# Fitting a nanobody to a HEPN domain

How can a binder cover greasy patches on a helical surface while satisfying the charged side chains and exposed backbone between them? That is the problem at this site on the LA2681-like HEPN domain-containing protein from Thalassospira.

Target sequence: MVTLANVYEKFGEVSEAAQLLETELGTMLFTHECLDADLIRNPDSAKASEIVQKVNKHTLGRLISALKAKQKDSAVSAEMLETALRARNFLSHSFYRYHNFRRNSSEGRELMLNDLERLHNEILAAYLALLSASGIDIDGQIASGGNSQLPTRWVKI

Starting nanobody: QVQLVESGGGVVQPGRSLRLSCAASGFTLSIYPMGWYRQAPGKQRELVASINSLGGSTNYADSVKGRFTISRDNSKNTMYLQMNSLKPEDTAVYYCAKIRFLGGGGLYDYWGQGTQVTVSS

Predicted structure:
């Protein structure tokens, strides 16, 4: 029997996956902007802070669009990113309106869970592809502590 | 696992050219900014050239501008540094690097073992 608590928990998991994707895309855009501003050779904390604020104001859709506009040879397909965007938008704006009264029965909640699983898979596919293409090993970085991948110079924000 | 393997260093006379290669594995080079750093004996490591992933724009230190060219071949997951008109001042260990700025601040570098370039008469 599917409970309303099960639906809320899954909604939270899918929402977390969407935020993880947005955070990684934001990091990529921040890195791109800082390098274009030559902040490695010419540190400028005011400029770095301006870039951070600009990136933090972007929604997922704007982050994906900015990356598409700046990228010619993408390892992560635009189709995969657009699918994740549509899934996140549906989750955020339409999910409960579309499912309406389904939350009131076990059978309805099962349909809601199945839809959340689909949305989760779409967002995770984009996120995991992005992580793989970026060479990010979150478990390895945590286990290694202050290894050679840690910052060697600090840009104050 | 991310690996960066530099090659193409050597001993050359002033005015000659070298081409350095950086073979990347464990990530897709095209979606991440990359750079070449160098460290001469007794000096701090400096970024001499960089190439941005999202537009392919390049930046060079003033000391190498017009002489060095950074490029990459995404199909081979490899980055290059063409070094022309070499000077004794270019003598250093050269490192390729994957560049990442973290949102909480800080430059996040990852680089290989390096390749020695020696320019002497």
């Amino acid at each position: 029997m599917v409970t309303l608590a099960n639906v809320y928990e899954k909604f939270g998991e899918v929402s977390e996956a969407a935020q993880l994707l947005e955070t990684e895309l934001g990091t990529m855009l921040f890195t791109h902007e800082c390098l274009d501003a030559d902040l490695i050779r010419n540190p400028d904390s005011a400029k770095a802070s301006e870039i951070v604020q600009k990136v933090n104001k972007h929604t997922l859709g704007r982050l994906i669009s900015a990356l598409k506009a700046k990228q010619k040879d993408s390892a992560v397909s635009a189709e995969m990113l657009e699918t994740a965007l549509r899934a996140r938008n549906f989750l955020s704006h339409s999910f409960y309106r579309y499912h309406n009264f389904r939350r009131n029965s076990s059978e309805g909640r099962e349909l809601m869970l199945n839809d959340l699983e689909r949305l989760h898979n779409e967002i995770l596919a984009a996120y995991l592809a992005l992580l793989s293409a970026s060479g990010i090993d979150i478990d390895g970085q945590i286990a290694s502590g202050g290894n050679s991948q840690l910052p060697t110079r600090w840009v104050k924000i | 696992q991310v690996q960066l393997v530099e090659s193409g260093g050597g001993v050359v006379q002033p005015g000659r050219s070298l081409r350095l290669s950086c073979a990347a594995s464990g990530f897709t080079l095209s979606i991440y900014p990359m750079g070449w750093y160098r460290q001469a004996p007794g000096k701090q490591r400096e970024l001499v050239a960089s190439i941005n992933s999202l537009g392919g724009s390049t930046n060079y230190a003033d000391s190498v501008k017009g002489r060095f060219t950074i490029s990459r071949d995404n199909s081979k997951n490899t980055m290059y540094l063409q070094m022309n008109s070499l000077k004794p001042e270019d003598t250093a260990v050269y490192y390729c690097a994957k560049i990442r700025f973290l949102g909480g601040g800080g430059l996040y570098d990852y680089w290989g073992q390096g390749t020695q370039v020696t320019v002497s008469s």

All structures and binding effects here are computed, and none is measured in a laboratory. Numbering runs sequentially along each chain, without an antibody scheme. Each variant is made from the parent, the best design so far, and residues are the binder's unless marked as the target's.

## L to I at position 54, I to L at position 99

How do these mutations change affinity for the target?

Result: They are predicted to lower it. In the parent, L54 in CDR2 rests against target H32, L67, K70 and Q71, and I99 in CDR3 against target L35 and I40. Branching may matter, but the variant cannot be placed reliably, and neither mutation is tested alone.

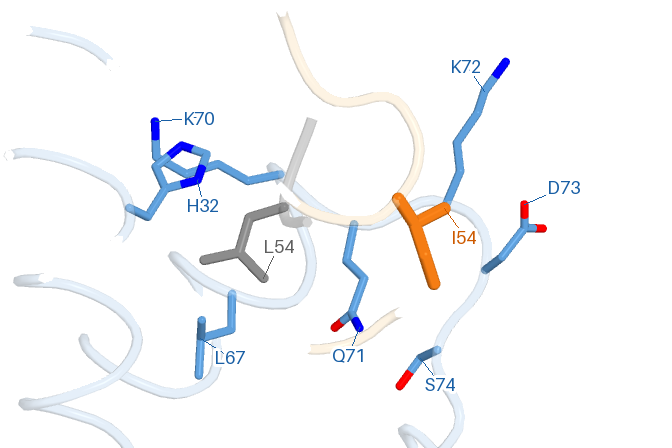
L to I at position 54, overlaid on the parent's pose near target H32, L67 and K70, with the old side chain gray, the new orange and the target blue. Only one of the repeated predictions is pictured each time, with dashes for its possible hydrogen bonds; the text follows the consensus of the predictions, so the two can differ.

## S to Y at position 57

Does Y57 favour binding or disfavour it?

Result: It strongly disfavours predicted binding. S57 hydrogen-bonds to target D36, and a bulky ring probably cannot reproduce that short link. No dependable pose emerges.

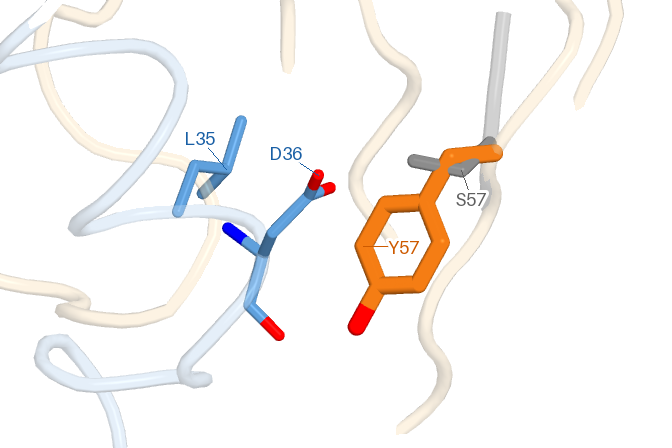
S to Y at position 57, overlaid on the parent's pose beside target L35 and D36.

## N to D at position 52

Would the D52 variant bind less well than the parent?

Result: Yes, less well, as modelled. N52 hydrogen-bonds to target H32 and D36. The new arrangement is uncertain, but aspartate lacks the amide donor and may repel target D36.

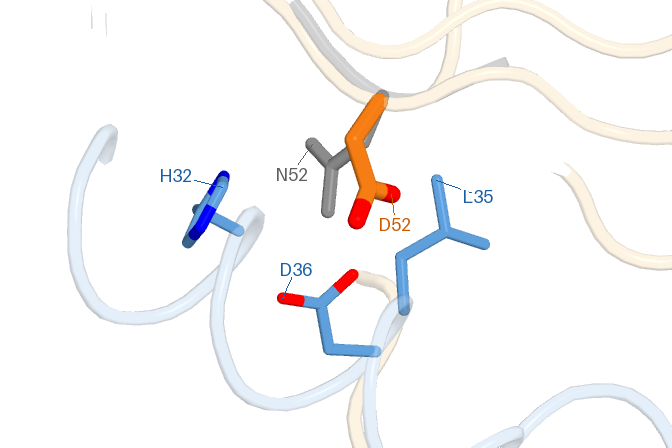
N to D at position 52, overlaid on the parent's pose near target H32 and D36.

## Y to N at position 32

If we swap in N32, does the binder hold on any differently?

Result: Yes, it is predicted to hold on far better, and becomes the parent. In CDR1, a ring lying against target S134 gives way to a hydrogen bond with the backbone of target A133. That fit apparently outweighs packing lost at F27, L54 and W111.

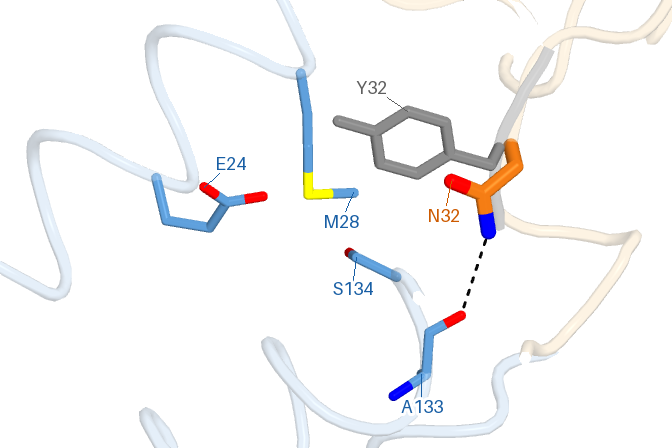
Y to N at position 32, beside target A133 and S134.

## N to R at position 52

Does the R52 variant improve binding?

Result: No, it is a large predicted regression. With no reliable pose, we can only infer that arginine is too long for the bonds N52 makes to target H32 and D36. Neither charge substitutes for the neutral amide.

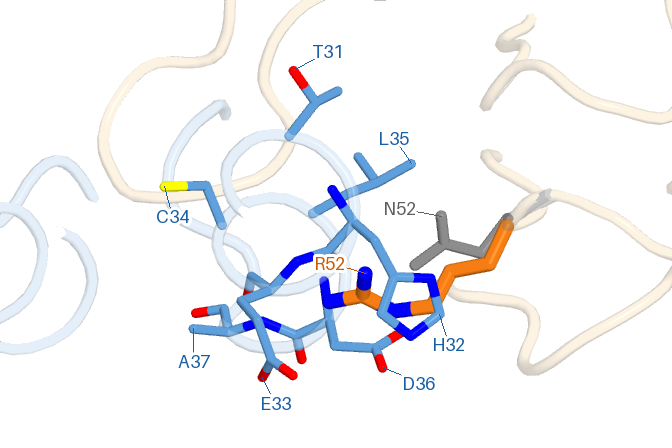
N to R at position 52, overlaid on the parent's pose near target H32, L35 and D36.

## L to H at position 54, Y to I at position 108

Would this pair make binding worse or better?

Result: Far worse, by prediction. The parent sets L54 against target H32, L67 and K70, and Y108 against target P151. Either patch could suffer, and the variant's placement is too uncertain to say which.

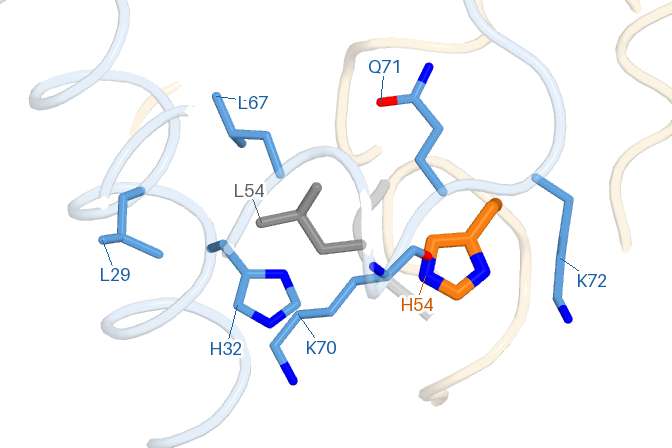
L to H at position 54, overlaid on the parent's pose near target H32, L67 and K70.

## S to V at position 50, L to R at position 54

How do V50 and R54 change affinity?

Result: They are expected to lower it. V50 still touches target L35. R54 leaves target H32 and L67 and bonds to the backbone of target A69. New hydrogen bonds elsewhere seem not to repay this lost packing and the broken bond from L47 to target R41.

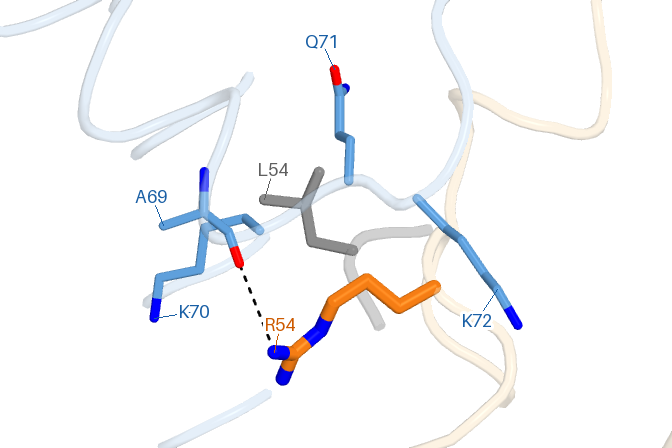
L to R at position 54 near target A69, K70 and Q71, with the parent overlaid on the new pose.

## S to G at position 30, G to S at position 55

Does this exchange favour binding or disfavour it?

Result: It favours predicted binding, and both mutations are kept. G30 gives up a faint contact with target D73, and S55 loses a backbone bond to target K70. Meanwhile, P33 and the S53 backbone engage target H32, as N52 loses a bond to it. This mixed balance does not clearly explain the gain.

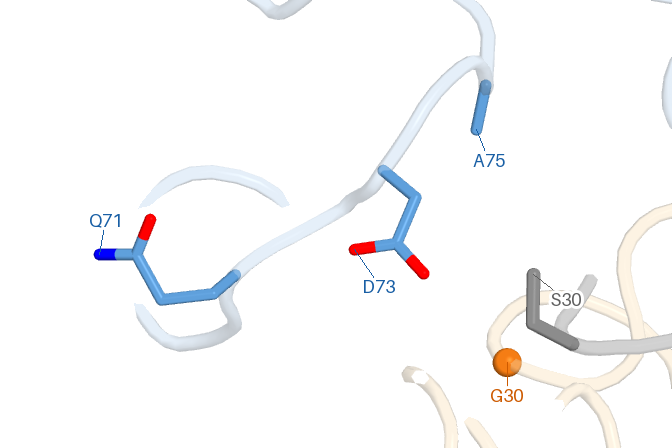
S to G at position 30, near target D73 and A75.

## T to L at position 28, I to S at position 31

Would this variant bind less well than the parent?

Result: Yes, far less well in the prediction. L28 keeps the backbone bond to target A133, but S31 loses the packing of I31 against target M28, L67 and A133, and the binder shifts. Lost hydrophobic contact is a plausible cause, though L28 may contribute.

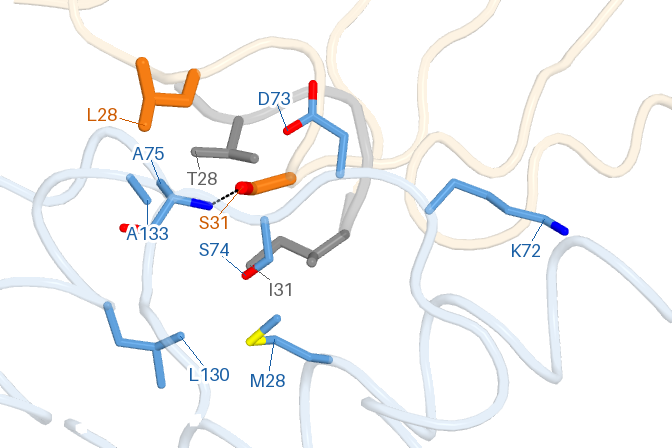
T to L at position 28 and I to S at position 31, near target M28, A75 and A133.

## P to A at position 33, G to L at position 103

With A33 and L103, does the binder hold on differently?

Result: Yes, it is modelled to hold on better, and both mutations join the parent. The pose shifts, and A33 makes a backbone hydrogen bond to target H32, perhaps using the NH that proline lacks. L103 covers target G26, T27 and F30, where glycine has no lasting contact. Either mutation could supply the gain.

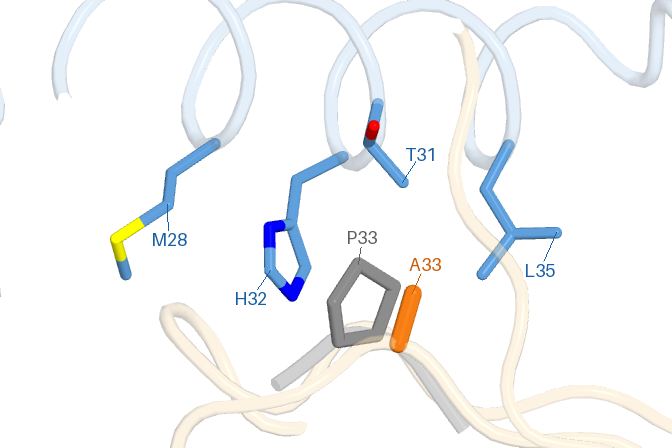
P to A at position 33, beside target T31, H32 and L35.

## L to I at position 102, Y to R at position 110

Is this variant an improvement?

Result: No, predicted binding is neither better nor worse, so the parent stays. Position 102 leaves target W154, and position 110 stops grazing target S148 to L150. Neither contact appears essential.

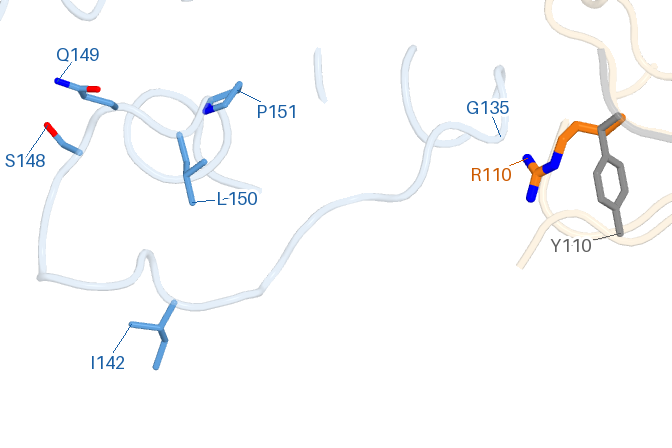
Y to R at position 110, near target S148, Q149 and L150.

## N to F at position 59, G to F at position 105

Would two new rings make binding worse or better?

Result: Neither, as computed. F59 lies against target R41, but the backbone bonds from L47 and Y60 to that arginine disappear, perhaps cancelling any gain. F105 finds no stable partner.

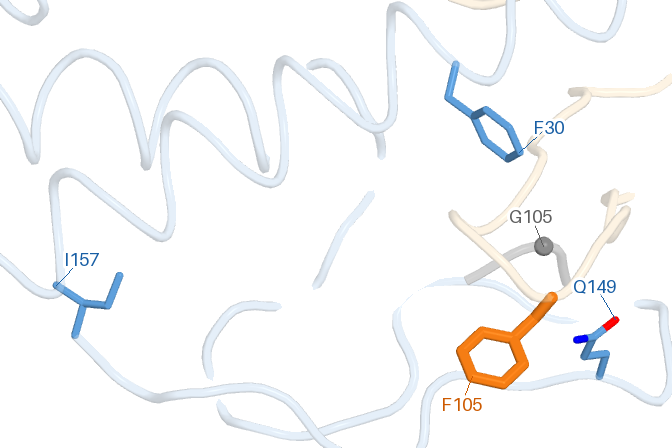
G to F at position 105, with target F30, Q149 and I157.

## L to Y at position 103, Y to D at position 108

How do Y103 and D108 change affinity?

Result: They probably leave it unchanged, by prediction. Y103 still covers target G26 and F30 and bonds to the glycine's backbone, while D108 lets go of target T152 and W154. The effects may offset each other, or both be small.

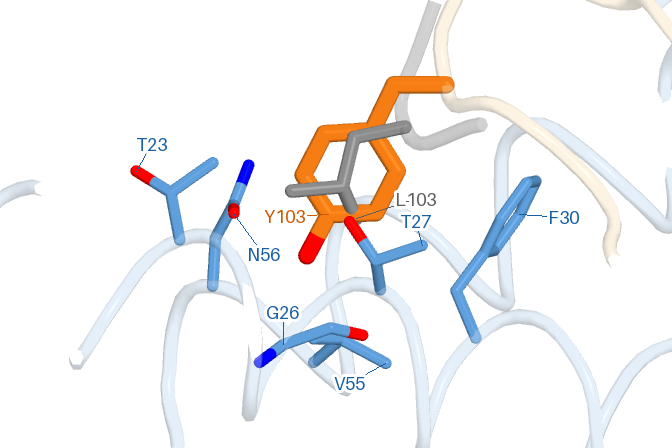
L to Y at position 103, beside target G26, T27 and F30.

## F to M at position 27

Does M27 favour binding or disfavour it?

Result: Neither, the prediction suggests. Both side chains merely brush target S132 to G135, so little seems at stake.

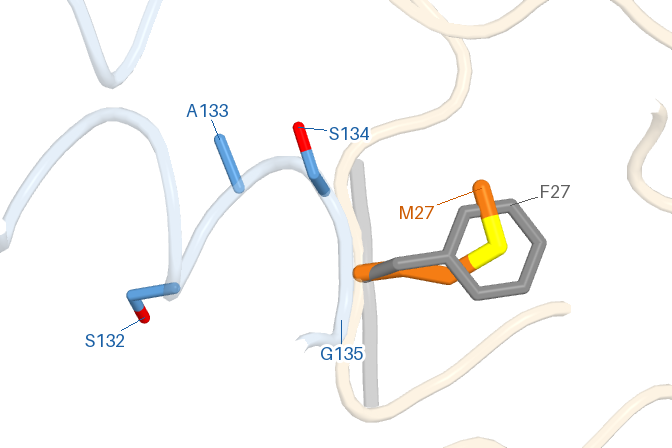
F to M at position 27, near target S132 to G135.

## S to Y at position 53, L to I at position 107

Would this variant bind less well than the parent?

Result: Yes, weaker binding is predicted. I107 retains contact with target I40 and V155. Y53 leans on target K70 but loses its backbone bonds to target H32 and K70, and A33 also releases that histidine. The ring may crowd this network.

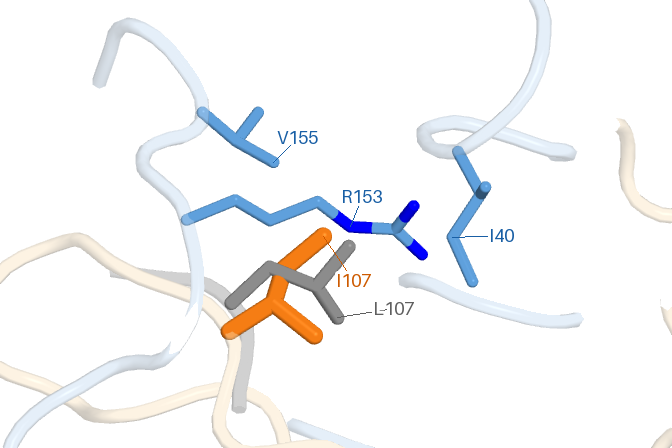
L to I at position 107, near target I40 and V155.

## Y to W at position 110

If we swap in W110, does the hold change?

Result: Not really; modelled binding is as before. A glancing contact with target S148 to L150 becomes packing against target G145, apparently too peripheral to matter.

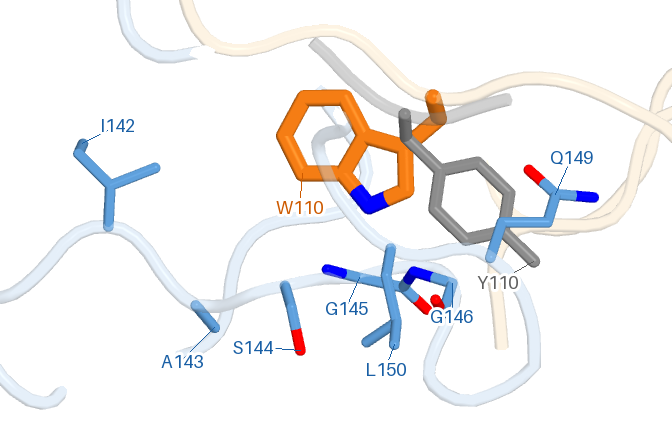
Y to W at position 110, near target G145, Q149 and L150.

## L to F at position 54, L to G at position 103

Does this variant improve binding?

Result: No, computed binding stays about level. F54 keeps target H32 and L63 and adds target M28, A66 and L67, while G103 abandons target G26, T27 and F30. One patch may compensate for the other, or L103 may contribute little.

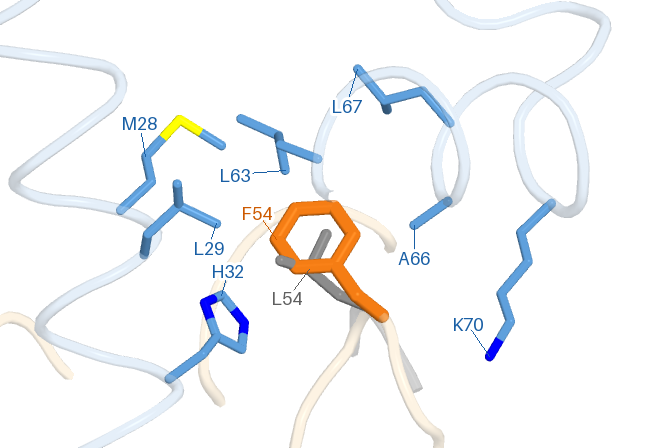
L to F at position 54, among target M28, H32, L63 and L67.

## S to D at position 53, L to F at position 107

Would D53 and F107 make binding worse or better?

Result: Worse, as predicted. F107 keeps its packing and adds a backbone bond to target V155, but D53 loses the backbone bonds to target H32 and K70. Both replacements of S53 break these bonds, a plausible cause, although both variants also alter position 107.

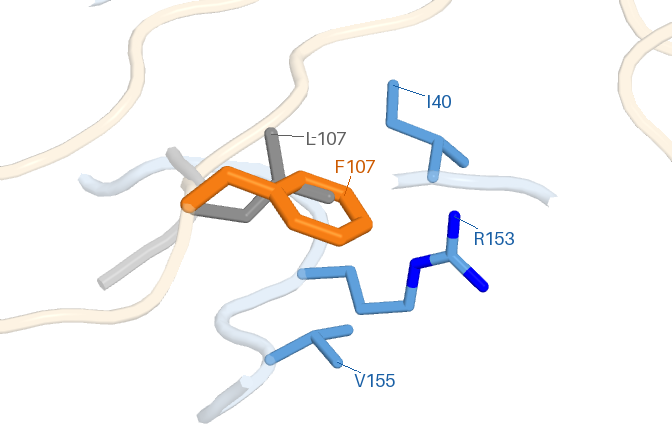
L to F at position 107, beside target I40, R153 and V155.

## What this target asks of a binder

The best design is predicted to bind far better than the start, with a confidently modelled interface. It carries S to G at position 30, Y to N at position 32, P to A at position 33, G to S at position 55 and G to L at position 103.

Final sequence: QVQLVESGGGVVQPGRSLRLSCAASGFTLGINAMGWYRQAPGKQRELVASINSLSGSTNYADSVKGRFTISRDNSKNTMYLQMNSLKPEDTAVYYCAKIRFLLGGGLYDYWGQGTQVTVSS

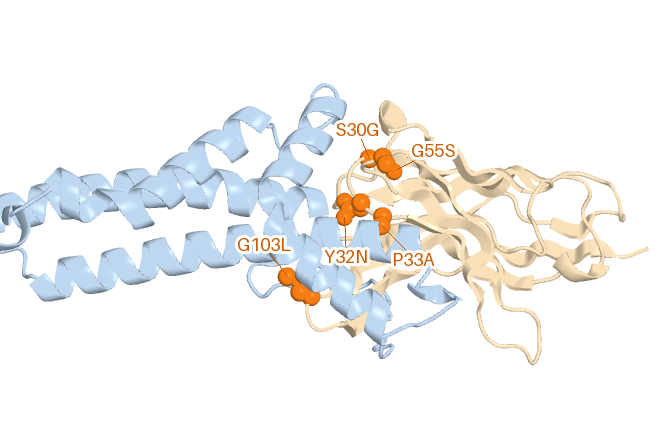
The final complex, with the target pale blue, the binder pale orange and the mutated side chains as orange spheres.

The predictions favour compact residues where hydrogen bonds form at close range: N32 at the backbone of target A133, and A33, N52 and S53 around target H32 and D36. They favour hydrophobic side chains alongside, with I31 on target M28 and leucine, or perhaps phenylalanine, at position 54.

In CDR3, F101 lies across target F30, T31 and C34, and joins I99 and L107 on target I40. R100 and D109 form salt bridges with target E24 and R153, respectively. F101 and these two charges are never varied, so their importance is inferred from the structure alone.

Positions 27 and 110 appear tolerant. The predictions argue against charge at position 52 and a bulky ring at 57 and, less certainly because the mutations come in pairs, against polar residues at 31 or 54 and replacing S53.